# A nanobody against a DUF1573 protein

How does a binder cover a surface on which greasy and polar groups sit side by side? This site on the DUF1573 domain-containing protein of Alistipes indistinctus mixes valines and prolines with lysines and an asparagine, much of it in loops. Burying the hydrocarbon is generally favorable, but polar groups covered along with it need partners to replace their water. Every structure and binding outcome here comes from computation, not measurement.

Target sequence: MKRLSLILLLLFAAWGGLRAQPALTLLQKGYDLGSIPEDGGTVSRVYTFRNSGNAPLVVVRAETSCTCTKADISKKPVMPGQEGTVTVTYNPRRQHGAFNKAISIYTNVPGARYVVTLRGEVTVR

Starting nanobody (VHH) sequence: QVQLVESGGGLVQPGGSLRLSCAASGFTLSDAIASWVRQAPGEGFEWVSSIWEDGSTADGDSAKGRFTTSRDDAKNTLYLQMSNLQPEDTGVYYCATVIILDPDRPLNSWGQGTQVTVSS

Predicted starting complex, target first:
């Protein structure tokens, strides 16, 4: 009775510890654009990540802090060991001075939040 | 109690059709991003298709032009209509969902899978 219960508990613990889980490893955490002109048009940077887990990884949305920054995500799940991307586009129009934008990437990885950054300085004439 | 139960798999000849179902319980399927994923013997997982909360879909390369993913909200059921099946489509087909109740704590669910075998 007690030994069978211990075996069942160990089986549940091992099964729980072997459950497939996605994991995201960022390959680029930030970009520095340096000085960019206000009238030079939008600038895009690609942030690559790898699914370092053993279950499919889904990027469900990306959140930016202003309309000057747009994040594009793929709807495709990223299989274990494969890479995915988030493309961030910054519009310097009507901006000025130094900036440091954070982009929050939301996924199906339990208990994890991922942030990438885009920084630089907008120059005006 | 979140559950996903796949059904509709079986043995089919090349060129044939199958409709897979994934019945969801314990949550509203239209609140989730739902995906079909398959695994052939000895291989890793391959993404087949996804449907988002708003009903928009995206297909993997192997599914384009042959498979259609849909959702019936009244039955809380995800479907995969497969046509022109070939031997390389053989594998176990899973439905997987991501329920975003809290942007920081997404919920993952997986079914047990349903076997699709395409052979003469």

Numbering runs sequentially along each chain, without an antibody scheme. Both chains have an Asn108.

At the start, the binder's framework residues Trp47 and Trp110 cover the target's Lys76, Pro77, Met79 and Pro56. CDR2 meets target Lys75, CDR1 touches Val60, and CDR3 lies across Val60, Tyr106 and Asn108. Each step mutates the baseline, the best design so far.

## CDR2 and the loop around target Lys75

Step 1 is S56R, replacing a CDR2 serine that hydrogen-bonds to target Lys75. Predicted binding is essentially unchanged, and the baseline stays. Arg56 finds no lasting partner, and as the pose shifts, binder Trp110 reaches target Ala55 while binder Ile33 leaves Val60. The serine's bond appears dispensable.

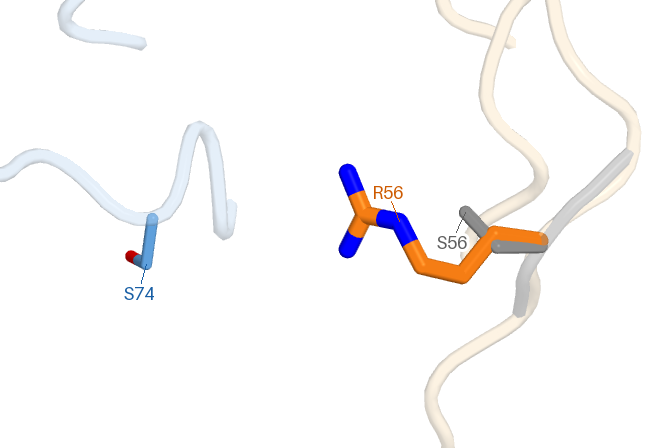
S56R near target Ser74, with the old binder laid onto the new pose, the old side chain gray, the new one orange and the target blue. Here and below, any dashes link polar atoms that lie close in one sampled model; a bond that most other predictions lack is treated as absent in the text.

Step 2 is S50L/P103Y. Ser50 in CDR2 grazes target Pro77, and Pro103 in CDR3 rests on target Tyr106. The variant is expected to bind about as well and is not kept. Leu50 packs against Pro77, but Tyr103 only brushes target Arg113. In the shifted pose, binder Asp104 forms a salt bridge with target Arg61 and contacts Tyr106, while the bond to Lys75 disappears. Gains and losses may cancel.

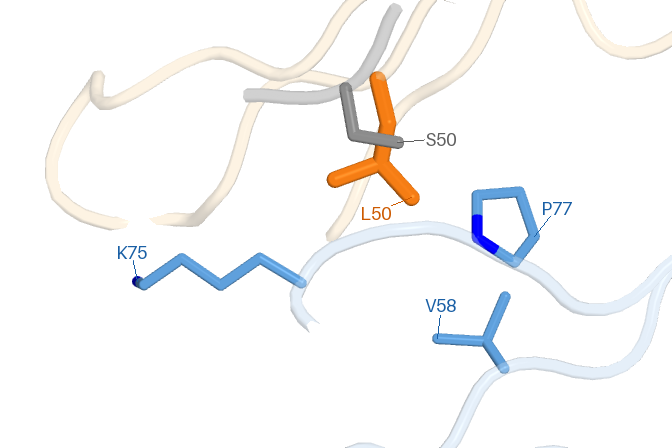
S50L with target Val58, Lys75 and Pro77.

In step 3, A58R/V98I, the CDR2 alanine lightly touches target Lys75 and the CDR3 valine lies against target Asn108. The pair is predicted to bind more weakly and is dropped. No reliable pose emerges, so explanations are tentative: arginine could repel the lysine, or isoleucine could crowd the asparagine.

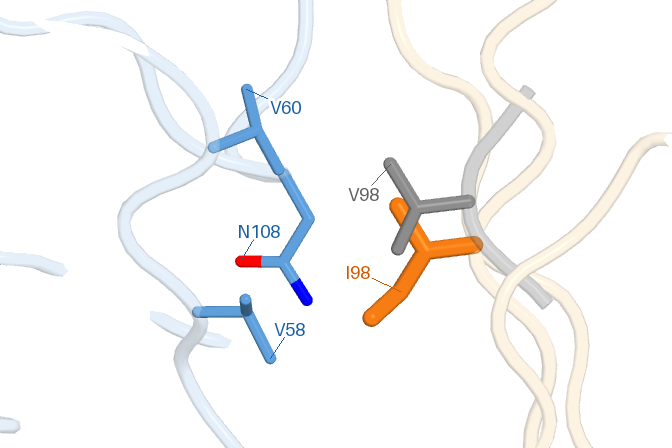
V98I with target Val58, Val60 and Asn108.

## CDR3 over target Val60 and Asn108

Step 4 is D104G/P106D/N108F. Asp104 skims target Gly111 and Arg113, Pro106 covers target Asn108 and Val109, and the binder's Asn108 packs against its namesake and hydrogen-bonds to its side chain and backbone. Predicted binding is sharply reduced, and the variant is discarded. The complex is too uncertain to read, but phenylalanine cannot make those bonds, and aspartate puts charge where a nonpolar ring sat.

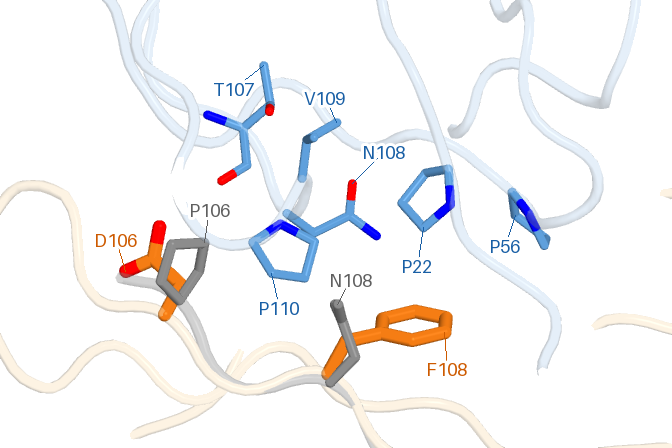
N108F and P106D laid onto the earlier pose, near target Pro22, Asn108, Val109 and Pro110.

Step 5, I33W/V98G/D104E, changes the CDR1 isoleucine on target Val60, the valine on target Asn108 and the loosely engaged aspartate. This is expected to be a weaker binder, so the baseline stands. Without a dependable pose, we can only suspect that tryptophan is too bulky or that glycine leaves a cavity.

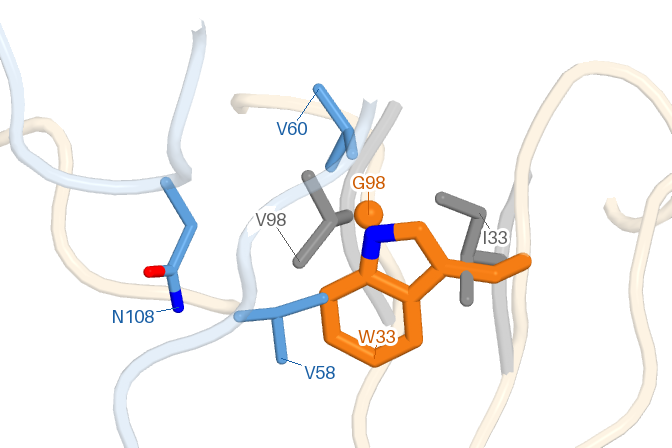
I33W and V98G laid onto the earlier pose, with target Val58, Val60 and Asn108.

Step 6 tests D104T alone, removing the charge that skims target Gly111 and Arg113. Predicted binding hardly moves, and the mutation is left behind. Thr104 holds no steady contact, and binder Ile33 slips off Val60. The aspartate seems to contribute little.

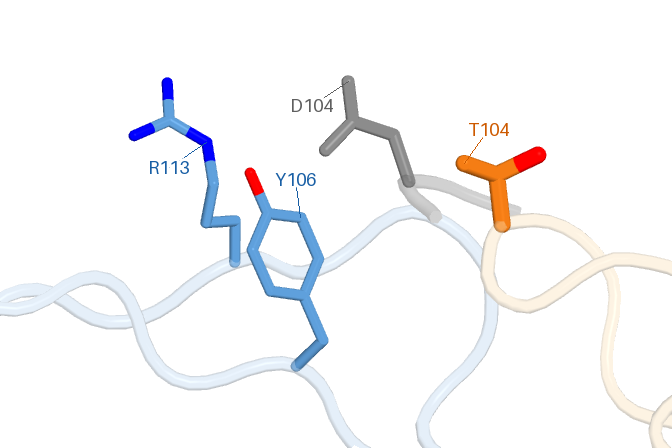
D104T with target Tyr106 and Arg113.

Step 7 combines P103D/D104G/N108Y, replacing the proline on target Tyr106, the neighboring aspartate and the asparagine bonded to target Asn108. It is predicted to diminish binding greatly and is set aside. No trustworthy pose results. Steps 4 and 7 share both a ring at 108 and a flexible glycine at 104, so they cannot separate these suspects.

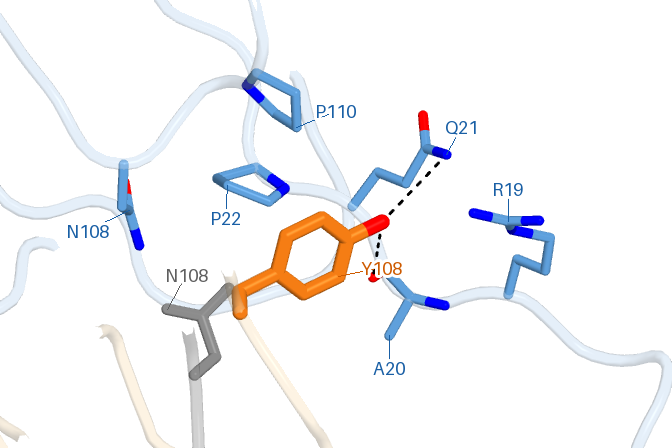
N108Y with target Gln21, Pro22, Asn108 and Pro110.

Step 8 is S56Y/I100Q/P103L, at residues touching target Lys75, Val60 and Tyr106, respectively. Predicted binding is about the same, and none is adopted. Tyr56 has no stable partner, Gln100 keeps Val60 and hydrogen-bonds to the backbone of target Thr107, and Leu103 spans target Arg61 and Tyr106. Binder Ile33 again loses Val60. Position 100 apparently tolerates a neutral polar group that finds a partner.

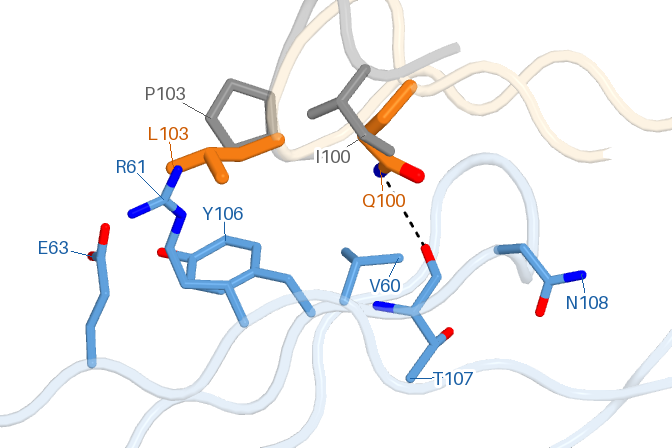
P103L and I100Q with target Val60, Arg61, Tyr106 and Thr107.

Step 9 is P106V, at the proline covering target Asn108 and Val109. The mutant is predicted to bind more tightly and becomes the baseline. Val106 keeps only Asn108, and binder Ser56 loses its bond to Lys75. The contacts do not explain the gain; removing proline's backbone constraint may let CDR3 settle better.

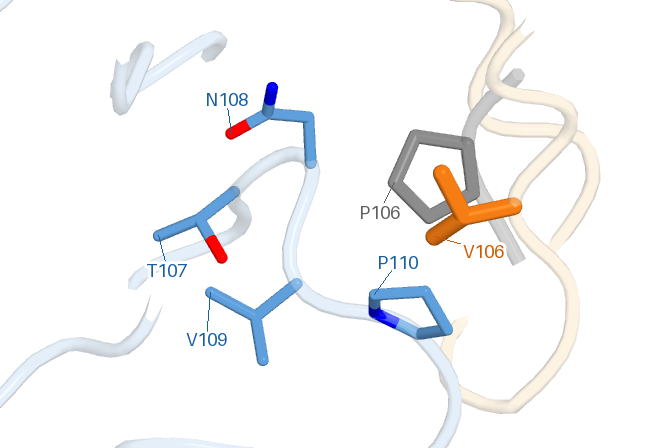
P106V with target Thr107, Asn108, Val109 and Pro110.

Step 10, N108H, changes only the binder asparagine, which now packs against target Asn108 and hydrogen-bonds to its backbone. The result is expected to be a far weaker binder and is rejected. No credible pose remains. Histidine can hydrogen-bond too, so the small amide's size and geometry probably matter, which would also fit phenylalanine and tyrosine here.

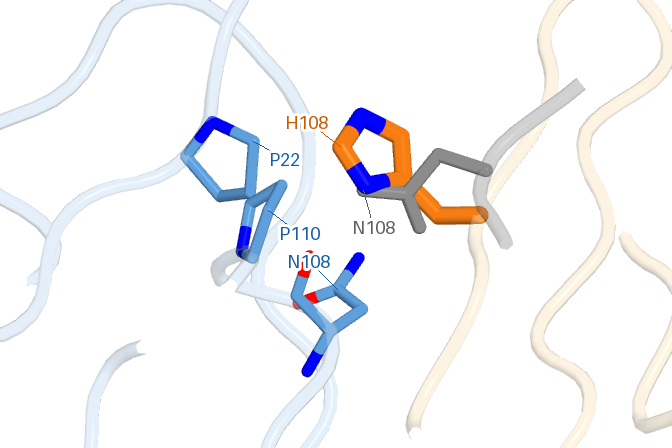
N108H with target Pro22, Asn108 and Pro110.

In step 11, S50F/V98L/D104L, Ser50 grazes target Pro77, Val98 contacts target Asn108, and Asp104 has no steady partner. Predicted binding falls steeply, and the baseline holds. The pose is unresolved. Added bulk at 50 or 98 may not fit, though no mutation is isolated.

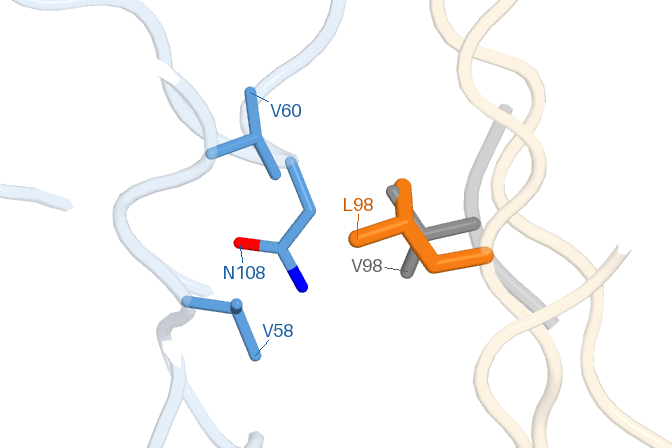
V98L with target Val58, Val60 and Asn108.

Step 12 is I33V/I100K. Ile33 now just brushes target Val58, while Ile100 sits on target Val60. The pair is predicted to bind much more weakly and is not retained. With no convincing pose, one plausible cause is lysine's charge, pressed against a valine and near target Arg61, although the shorter Val33 may contribute.

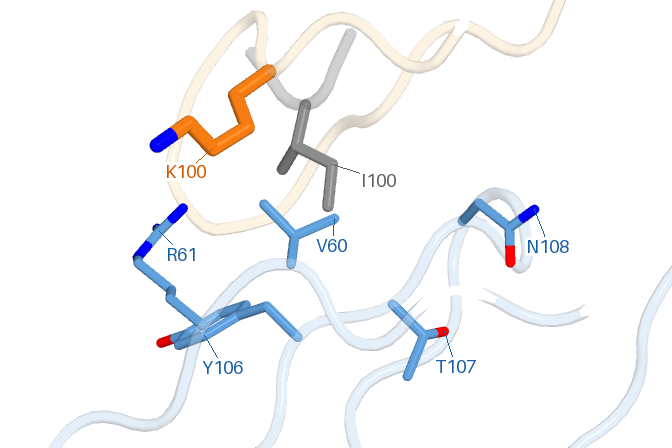
I100K with target Val60, Arg61, Tyr106 and Asn108.

Step 13, V98L/V106T/N108Y, replaces residues that all touch target Asn108. Predicted binding is greatly reduced, and the variant is abandoned. The complex is again uncertain. Given step 10, losing the binder's asparagine could suffice, so this says little about the other mutations.

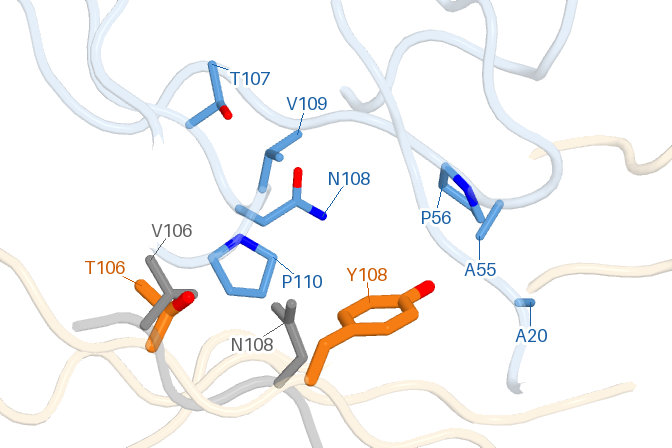
N108Y and V106T with target Pro56, Thr107, Asn108 and Pro110.

## CDR3 and the strand bearing target Arg61

Step 14 is W52L/I100L/D104Y. Trp52 lies on target Lys75, Ile100 lies on Val60, and Asp104 is unengaged. Together the mutations are predicted to boost binding, and all enter the baseline. Each leucine keeps its predecessor's partner, Tyr104 grazes target Gly111, and binder Val98 gains target Val58. Snugger nonpolar packing is a reasonable inference, but no single mutation can take the credit.

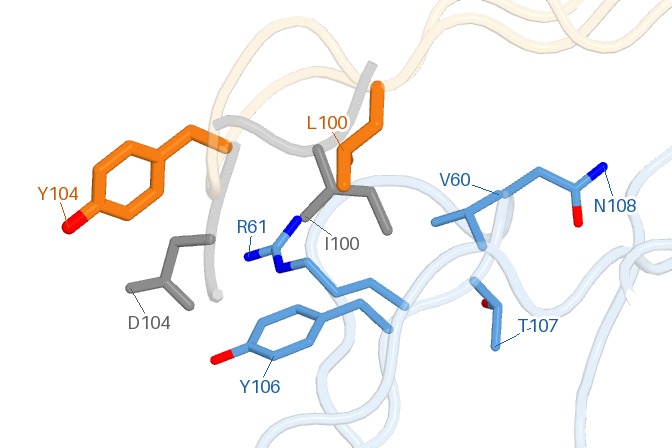
I100L and D104Y with target Val60, Arg61, Tyr106 and Asn108.

Step 15 makes V106T alone, at the valine against target Asn108. Predicted binding is improved, and the threonine is carried forward. It contacts both Val60 and Asn108. The pose shifts, so that binder Tyr104 hydrogen-bonds to target Glu63 and binder Phe45 meets target Trp15. Threonine keeps valine's branched shape but offers a hydroxyl, which probably suits this partly polar spot.

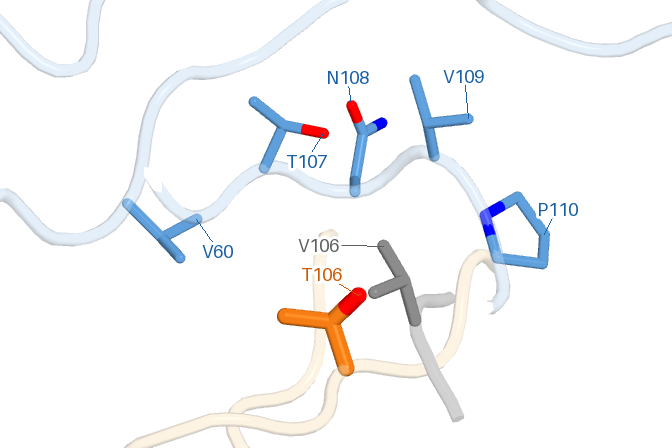
V106T with target Val60, Thr107 and Asn108.

Step 16 is I99L/T106V. Ile99 has no regular target contact, and Thr106 bridges target Val60 and Asn108. This is expected to be a weaker binder, so Ile99 and Thr106 remain. Leu99 is equally unengaged, while Val106 trades Val60 for target Pro110. The pose moves, binder Pro103 switches from target Arg61 to Tyr106, and the Glu63 and Trp15 contacts vanish. This near reversal of step 15 supports threonine's role, though I99L may contribute.

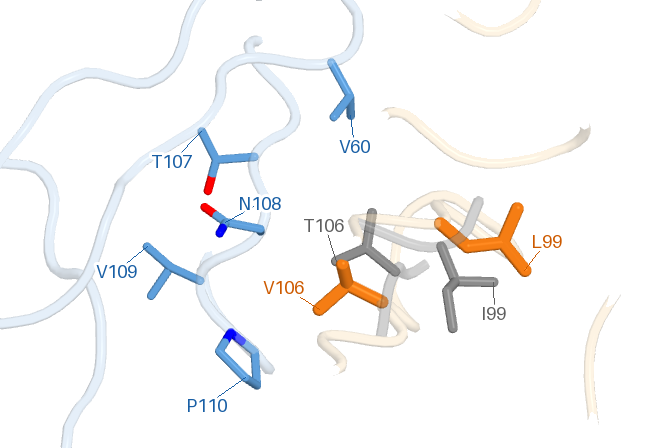
T106V and I99L with target Val60, Asn108 and Pro110.

## CDR1 and CDR2 beside target Lys76 and Pro77

Step 17, A58Y, enlarges a CDR2 alanine that now lacks a steady partner. Predicted binding is effectively unchanged, and alanine stays. Tyr58 leans on target Lys76, binder Pro103 exchanges packing on Arg61 for a backbone hydrogen bond to it, and binder Phe45 leaves Trp15. An added contact at the rim need not bring a net gain.

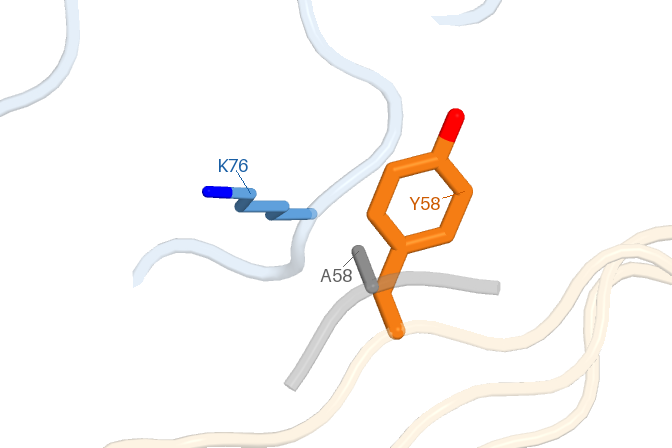
A58Y with target Lys76.

Step 18 is S35L/L107Q. Ser35 in CDR1 only skims target Pro77, and Leu107 in CDR3 has no lasting contact. The variant is predicted to bind more tightly, and both mutations are kept. Leu35 packs against target Pro56 and Pro77, whereas Gln107 stays unengaged. Filling the space between the proline rings is the likelier cause, although neither mutation is tested alone.

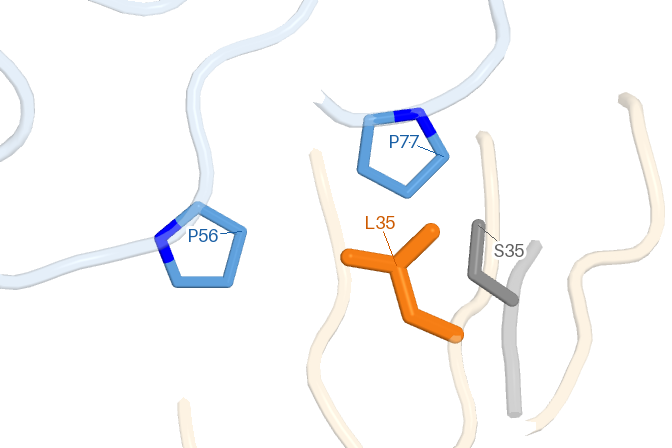
S35L with target Pro56 and Pro77.

## What this target wants from a binder

The best design overall is that of step 18, carrying S35L/W52L/I100L/D104Y/P106T/L107Q. It has a confidently modelled interface and is predicted to bind far more tightly than the starting nanobody.

Final sequence: QVQLVESGGGLVQPGGSLRLSCAASGFTLSDAIALWVRQAPGEGFEWVSSILEDGSTADGDSAKGRFTTSRDDAKNTLYLQMSNLQPEDTGVYYCATVILLDPYRTQNSWGQGTQVTVSS

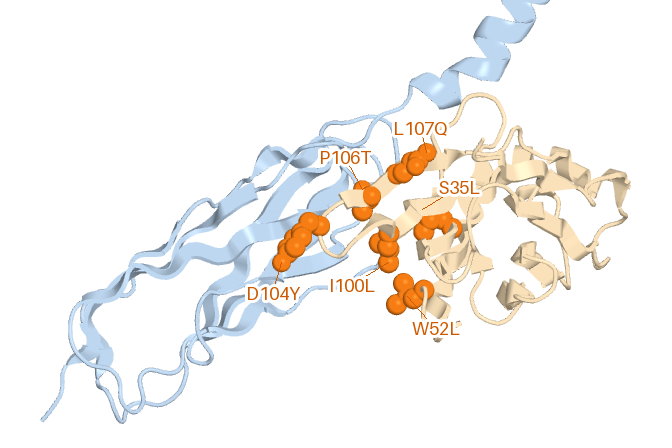
The final complex, with the target pale blue, the binder pale orange and the side chains that differ from the start as orange spheres.

The predictions favor small, partly polar residues around target Asn108. The binder's Asn108 hydrogen-bonds to that residue's side chain and backbone. Its Thr106, preferred over valine and, by extension, proline, packs there and on Val60 while bonding to the backbone of target Thr107.

Nonpolar cover is favored nearby: binder Val98 on Val58 and Asn108, Leu100 on Val60, Leu35 between Pro56 and Pro77, and framework Trp47 and Trp110 over the same prolines. At the edges, binder Pro103 meets Arg61, and Tyr104 lies against Arg61 and Tyr106 while hydrogen-bonding to Glu63. Target Lys75 is flanked by binder Ile33 and Leu52 and forms a salt bridge with Glu53.

Above all, the predictions argue against a ring in place of the binder's Asn108. They also caution against resizing Val98 or putting a positive charge at 100, though those changes appear only in combinations. Large side chains at binder positions 56 and 58 bring no predicted benefit.